# Designing a nanobody against a DUF1027 protein

A tyrosine at the head of a highly charged loop marks the binding site on this target, a DUF1027 domain-containing protein from Bacillota. Every structure and change in binding described here is a computer prediction, not a measurement.

Target: MIVSRYRYQVVKTHLVEFDEELFYQKLTEILEKYDVIVGDFSGGQLRLKGFYYNERKNVPLDLKCVTIPEYIAEYCAYGCPYYVVEKIVPKQHSEEWTTSKK

Starting nanobody: QVQLVESGGGLVQAGGSLRLSCAASGFTFDKSLVWWYRQAPGKEREWVAAIFTGTGDTWYADSVKGRFTISRDNAKNTVYLQMNSLKPEDTAVYYCNVAVQKDFIDVERYWGQGTQVTVSA

The two are predicted to dock like this:
């Protein structure tokens, strides 16, 4: 059993149903830092790629959500199955968000 | 209706400077990713610089780092490209491009008409 401190909501599927068990099996601690995850089956097995919300500061340009269609086109062309999931942020009161100014 | 209009191109000697403008309308400007691209004769179009208008974060191609500066003025819906220390290899038509994102997979890209920059030796 794989335990994650985050839950994810499916926001898009293409030619595949979201397999929650497989997703959490492949989810890594590094991937949990991203806001949005694209899962694709272009190589026959689930591959996960993380992206940040466009509003996040100091992130690489090619990891912003606006670049997801280009990622899909580059790696998932010709009807490759994929889905997009969004990390559910449980609280607006996180100290990480409220302590940005001192 | 999305519109992008570039201006500020021209002829300049090597070592000189130009400032390009990209005036935008027809979309929510202050949360947009805007790129400058260029295309030299016989070459493929390449990106040069990008800015996220919401935060002011910027990115540059290696070939222009330290010489070009992208900026925005959200009150005027305008993105600028300040080009310094120009070289003949910077000669190209310069285009601005905006990505308008409706959802994670629905992104529309719009292009301006381009403005010619010519750098003489």
């Amino acid at each position: 059993m794989i335990v994650s401190r985050y839950r994810y909501q499916v926001v898009k599927t293409h030619l595949v149903e979201f397999d929650e068990e497989l997703f959490y099996q492949k989810l890594t601690e590094i991937l949990e830092k991203y806001d949005v995850i694209v899962g694709d089956f272009s190589g026959g097995q689930l591959r996960l790629k993380g992206f940040y919300y466009n509003e996040r500061k100091n992130v690489p340009l090619d990891l912003k959500c606006v670049t997801i269609p280009e990622y899909i086109a580059e790696y998932c062309a010709y009807g490759c199955p994929y889905y997009v999931v969004e990390k559910i942020v449980p609280k607006q009161h996180s100290e990480e968000w409220t302590t940005s100014k001192k | 209706q999305v519109q992008l209009v570039e201006s500020g191109g021209g002829l300049v000697q090597a070592g000189g400077s130009l400032r390009l403008s990209c005036a935008a309308s027809g979309f929510t400007f202050d949360k947009s990713l805007v790129w400058w691209y260029r295309q030299a004769p016989g070459k493929e179009r390449e990106w040069v610089a990008a800015i996220f208008t919401g935060t002011g974060d910027t990115w540059y191609a290696d070939s222009v780092k330290g010489r070009f500066t992208i900026s925005r003025d959200n009150a005027k819906n305008t993105v600028y490209l300040q080009m310094n220390s120009l070289k003949p290899e910077d000669t190209a038509v310069y285009y601005c491009n905006v990505a308008v994102q409706k959802d994670f997979i629905d992104v529309e890209r719009y292009w301006g008409q381009g403005t010619q920059v010519t750098v003489s030796a």

Numbering is sequential along each chain, not by an antibody scheme. Substitutions are always in the binder. Each mutant is built on the running best, initially the starting nanobody, and compared with it.

## Mutant 1

Binder F52 (CDR2) packs against target N54 and E55, while Q101 (CDR3) hydrogen-bonds to target N54 and the C65 and V66 backbone. Are F52->D and Q101->F predicted to strengthen the binder's hold?

Result: No, predicted binding gets weaker. D52 forms a salt bridge with target K64, but F101 only rests against N54, and binder F104 loses some hydrophobic packing. The losses may outweigh the new charge pair here.

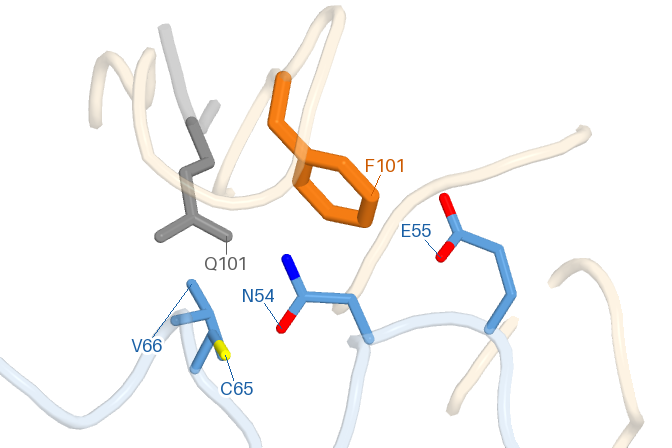
Q101->F near target N54, E55, C65 and V66, with the old side chain gray, the new one orange and target residues blue. Each close-up shows one of several predicted models, with close polar atoms joined by dashes; the text goes by what most predictions agree on, which may be fewer bonds.

## Mutant 2

Binder W35 (CDR1) touches target L61, and V107 (CDR3) touches target V66 and P69. How does predicted binding shift, if at all, with W35->G and V107->M?

Result: It hardly shifts, and the running best stands. G35 makes no lasting contact and M107 keeps only P69. A new salt bridge from binder D57 to target K64 may compensate.

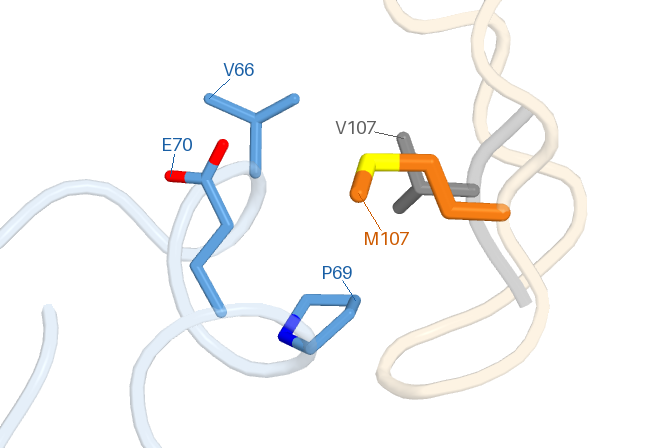
V107->M near target V66, P69 and E70.

## Mutant 3

Binder L33 (CDR1) lies against target L61, K64 and V66, and F52 against target N54 and E55. Do L33->I and F52->M bring about stronger predicted binding?

Result: Yes, and this becomes the running best. I33 keeps L61 and K64, and M52 keeps E55. Binder W35 now reaches target V66 and framework W47 reaches L61, suggesting a snugger hydrophobic fit, though neither substitution can be credited alone.

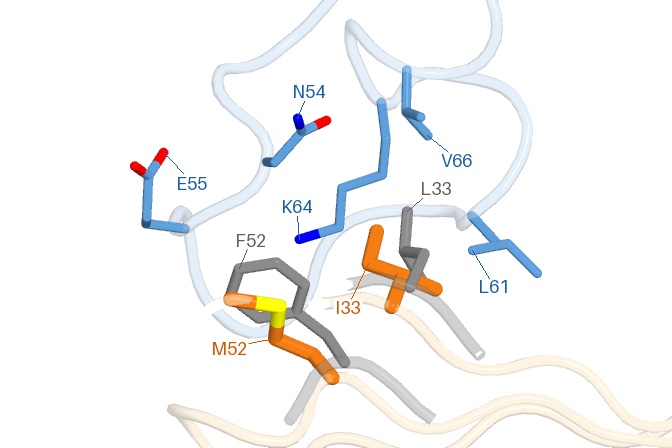
L33->I and F52->M near target N54, E55, L61, K64 and V66.

## Mutant 4

Binder W35 covers target L61 and V66. F104 (CDR3) fills a largely hydrophobic patch of target V11, V36, Y53, C65, I68, V84 and E86. Going by the prediction, is W35->Y with F104->R worth synthesizing for tighter binding?

Result: No, it probably binds worse. Y35 keeps only L61. The pose shifts, with R104 lying against Y53 and pairing with target E55 while binder I105 moves onto V11 and V36. Binder Q101 loses its hydrogen bonds to target N54 and C65, a possible cause.

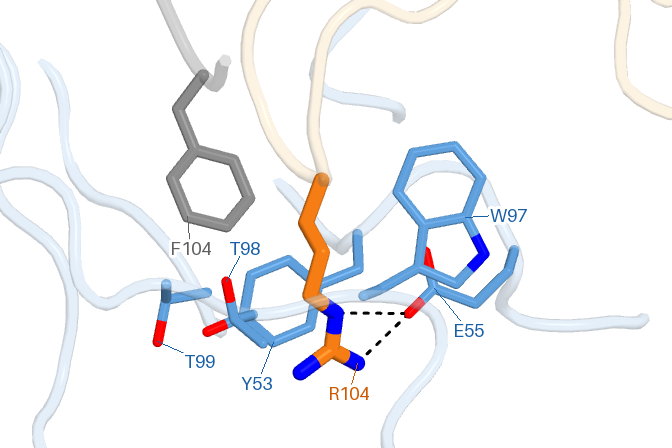
F104->R near target Y53 and E55, with the old binder laid onto the new pose.

## Mutant 5

In CDR2, binder A50 grazes target L61 and T55 rests on target K57. Is the mutant with A50->S and T55->A predicted to be a stronger binder?

Result: No, it is predicted to bind about as well and is set aside. Both contacts persist, so the threonine hydroxyl seems dispensable.

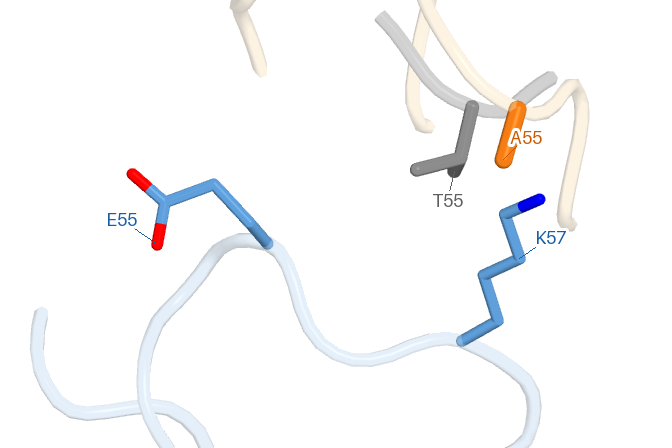
T55->A near target E55 and K57.

## Mutant 6

Binder D57 (CDR2) touches target K57 and hydrogen-bonds to the N58 backbone, while F104 fills the hydrophobic patch. Are D57->Y and F104->M expected to tighten the grip?

Result: No, predicted binding gets far weaker, and no reliable pose emerges. Losing the aspartate's hydrogen bond or the ring's packing could be responsible.

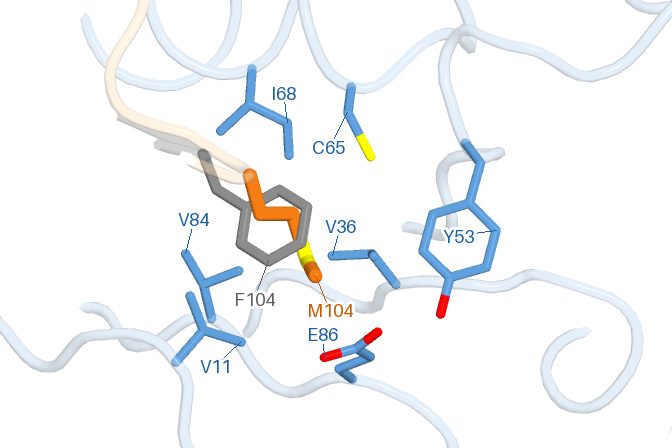
F104->M near target V11, V36, Y53, C65, I68, V84 and E86.

## Mutant 7

Binder Q101 hydrogen-bonds to target N54, C65 and V66, and F104 occupies the patch beside target Y53. Which way, if any, do Q101->F and F104->R move predicted binding?

Result: Upward, giving a new running best. The pose shifts and F101 packs against target N54 and E55. R104 lies on Y53, pairs with E55 and bonds backbone to backbone with N54, while binder I105 settles against target V36 and Y53. Each substitution appeared earlier in a losing pair, so context matters. Phenylalanine may suit a pose that strips glutamine of hydrogen bonds.

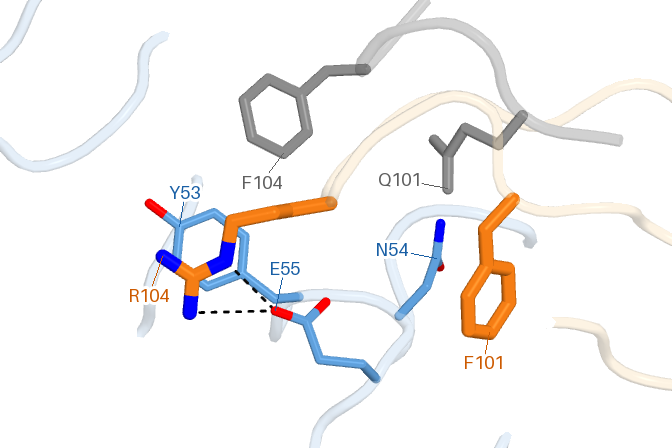
F104->R and Q101->F near target Y53, N54 and E55, with the old binder laid onto the new pose.

## Mutant 8

Binder I33 touches target K64, and R104 engages target Y53, N54 and E55. Does predicted binding surpass the running best with I33->L and R104->Y?

Result: No, it weakens greatly, and the binder cannot be placed with confidence. Tyrosine cannot form the E55 salt bridge, a plausible cause, though position 33 also changes.

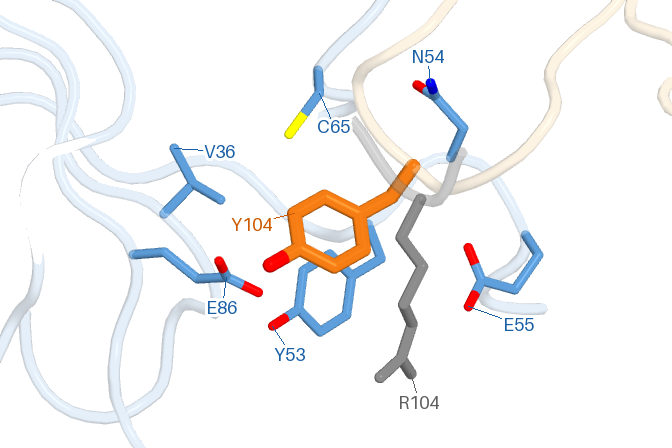
R104->Y near target Y53, N54 and E55, with the mutant laid onto the earlier design's pose.

## Mutant 9

Binder M52 packs against target E55, and D106 (CDR3) only brushes target N54. Does the prediction justify making the mutant with M52->D and D106->F?

Result: Yes, it is predicted to bind more tightly and becomes the running best. D52 pairs with target K64, and F106 packs on target V11 and K12, strand residues that offer a ring nonpolar surface. Either may help, although D52 made the same bridge in the weaker mutant 1.

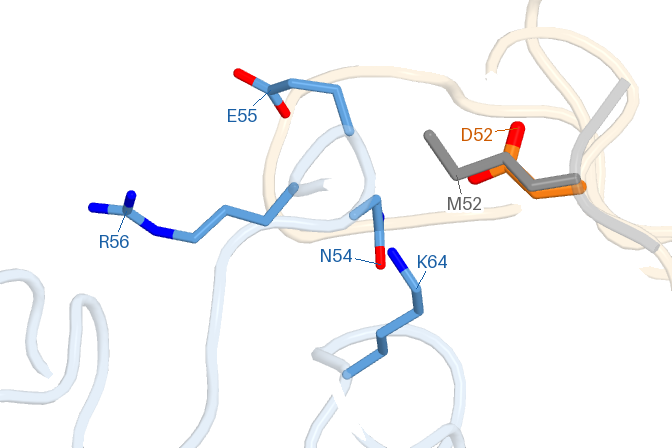
M52->D near target N54, E55, R56 and K64.

## Mutant 10

Binder W35 sits against target L61 and V66, and T55 against target K57. Do W35->Y and T55->S make a stronger binder in the model?

Result: No, predicted binding is about equal, so neither is kept. Y35 only skims its neighbors and S55 retains K57. Both positions seem to tolerate these smaller side chains.

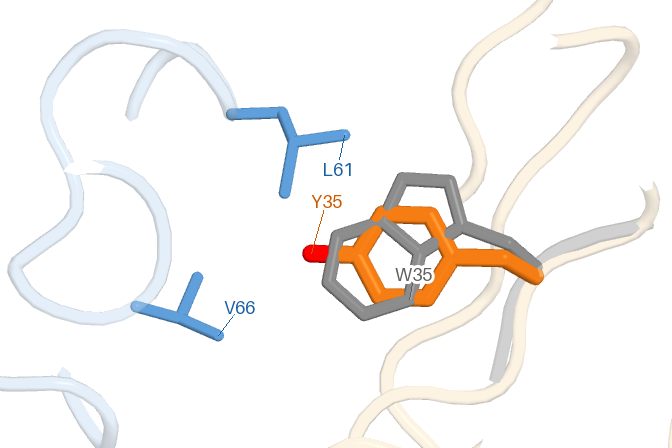
W35->Y near target L61 and V66, with the old binder laid onto the new pose.

## Mutant 11

Binder W35 contacts target L61 and V66, while R104 holds target Y53, N54 and E55. Are W35->V and R104->Y predicted to strengthen the hold?

Result: No, predicted binding gets far weaker, with no trustworthy pose. Mutant 8 shares both R104->Y and this collapse, and position 35 has tolerated even glycine, so suspicion falls on the tyrosine.

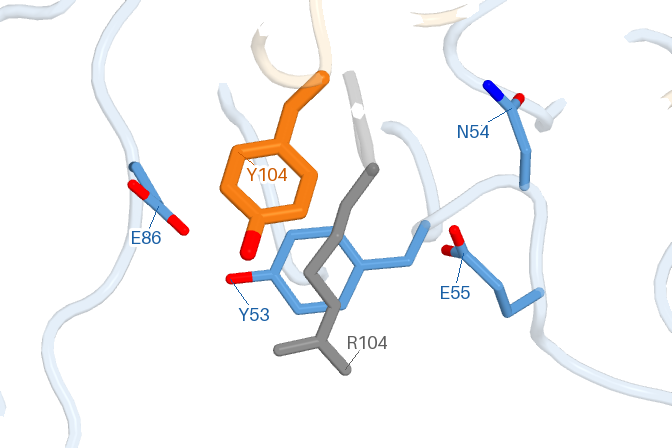
R104->Y near target Y53, N54, E55 and E86.

## Mutant 12

Binder V100 (CDR3) has no lasting target contact, and F101 rests on target N54. What happens to predicted binding with V100->I and F101->L?

Result: It shifts sharply downward. I100 still makes no contact and L101 still meets N54, which explains little. Binder I33 and D52 both lose target K64, so the effect may be indirect.

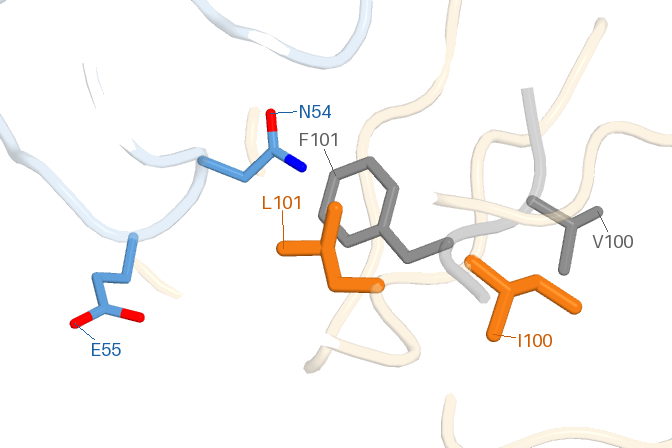
F101->L and V100->I near target N54 and E55.

## Mutant 13

Binder T55 touches target K57, while I105 (CDR3) packs among target V11, V36, Y53, C65 and E86. Do T55->H and I105->T yield stronger predicted binding?

Result: No, it weakens greatly. H55 adds a hydrogen bond to the target R56 backbone, but T105 keeps only Y53 and C65, and binder D52 loses its bridge to K64. Threonine is probably too small and polar for the patch.

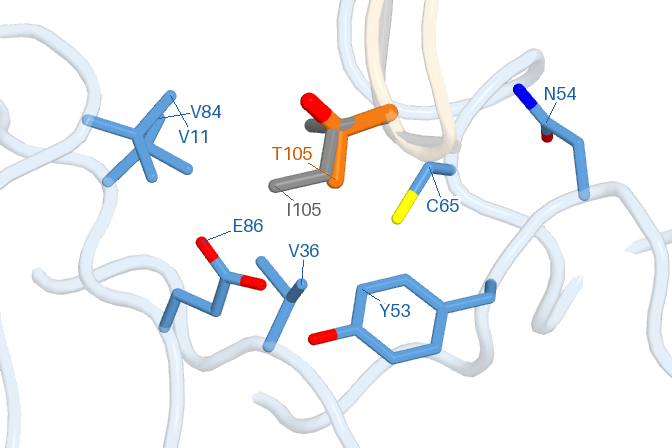
I105->T near target V11, V36, Y53, C65 and E86.

## Mutant 14

In CDR3, binder R104 forms a salt bridge with target E55, and R109 with target E70. Is R104->K with R109->T worth synthesizing, judging by predicted affinity?

Result: No, it probably binds worse. K104 keeps the packing and backbone bonds but not the bridge, and T109 loses touch with the target. A new hydrogen bond from binder Y37 to E70 apparently cannot replace the charge pairs.

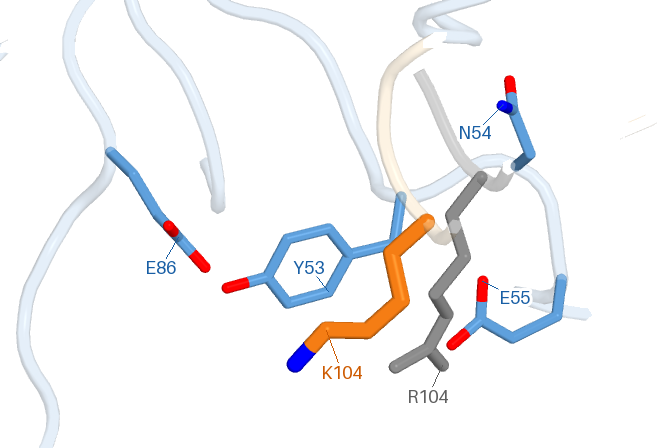
R104->K near target Y53, N54, E55 and E86.

## Mutant 15

Binder V107 packs on target V66, and R109 pairs with target E70 in the same helical region. Is the mutant with V107->I and R109->H expected to be stronger?

Result: No, it is predicted to be far weaker. I107 keeps V66, which H109 merely grazes. The lost E70 bridge is the likeliest cause, since histidine is shorter than arginine and mostly uncharged.

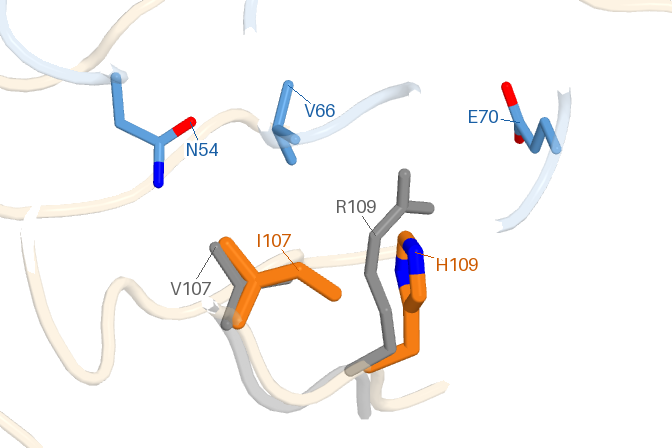
V107->I and R109->H near target N54, V66 and E70.

## Mutant 16

Binder F101 lies on target N54, while K102 (CDR3) makes no steady contact. Do F101->Q and K102->R strengthen predicted binding?

Result: No, it gets far weaker. Q101 scarcely reaches N54, R102 finds no partner, and binder R104 stops packing on target E55. The ring may support this loop arrangement, although these small contact changes hardly explain so large a drop.

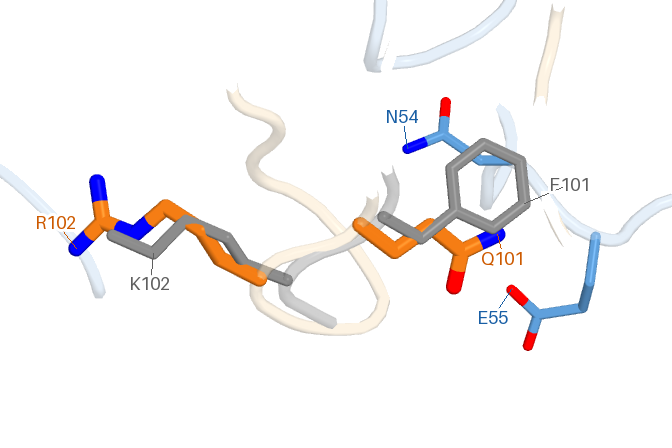
F101->Q and K102->R near target N54 and E55.

## What this target wants

The overall best is mutant 9, carrying L33->I, F52->D, Q101->F, F104->R and D106->F. It is predicted to bind far better than the starting nanobody, with a confidently modelled interface.

Final nanobody: QVQLVESGGGLVQAGGSLRLSCAASGFTFDKSIVWWYRQAPGKEREWVAAIDTGTGDTWYADSVKGRFTISRDNAKNTVYLQMNSLKPEDTAVYYCNVAVFKDRIFVERYWGQGTQVTVSA

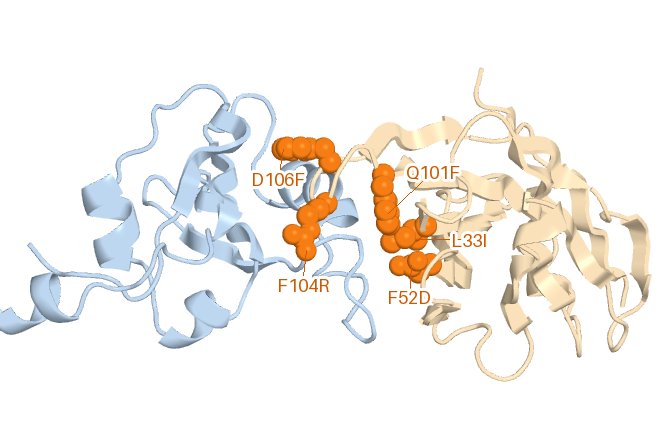
The final complex, with the target pale blue, the binder pale orange and side chains that differ from the start as orange spheres.

The predictions favor a CDR3 that combines hydrophobic packing with well-placed charges. Binder F101 and R104 work as a pair against target Y53, N54 and E55, while the CDR3 backbone hydrogen-bonds to N54. Nonpolar I105 fills the target patch around V11, V36 and C65, F106 covers target V11 and K12, and R109 reaches target E70.

Outside CDR3, the predictions favor nonpolar binder residues such as I33 and W59 over target L61 and K64, with D52 pairing with K64 and D57 bonding to the target N58 backbone. Binder positions 35, 50 and 55 tolerate some variation.

In this pose, the predictions argue against replacing either arginine, giving up the ring at 101, or putting a small polar residue at 105. Because substitutions always come in pairs, these single-position lessons remain inferences.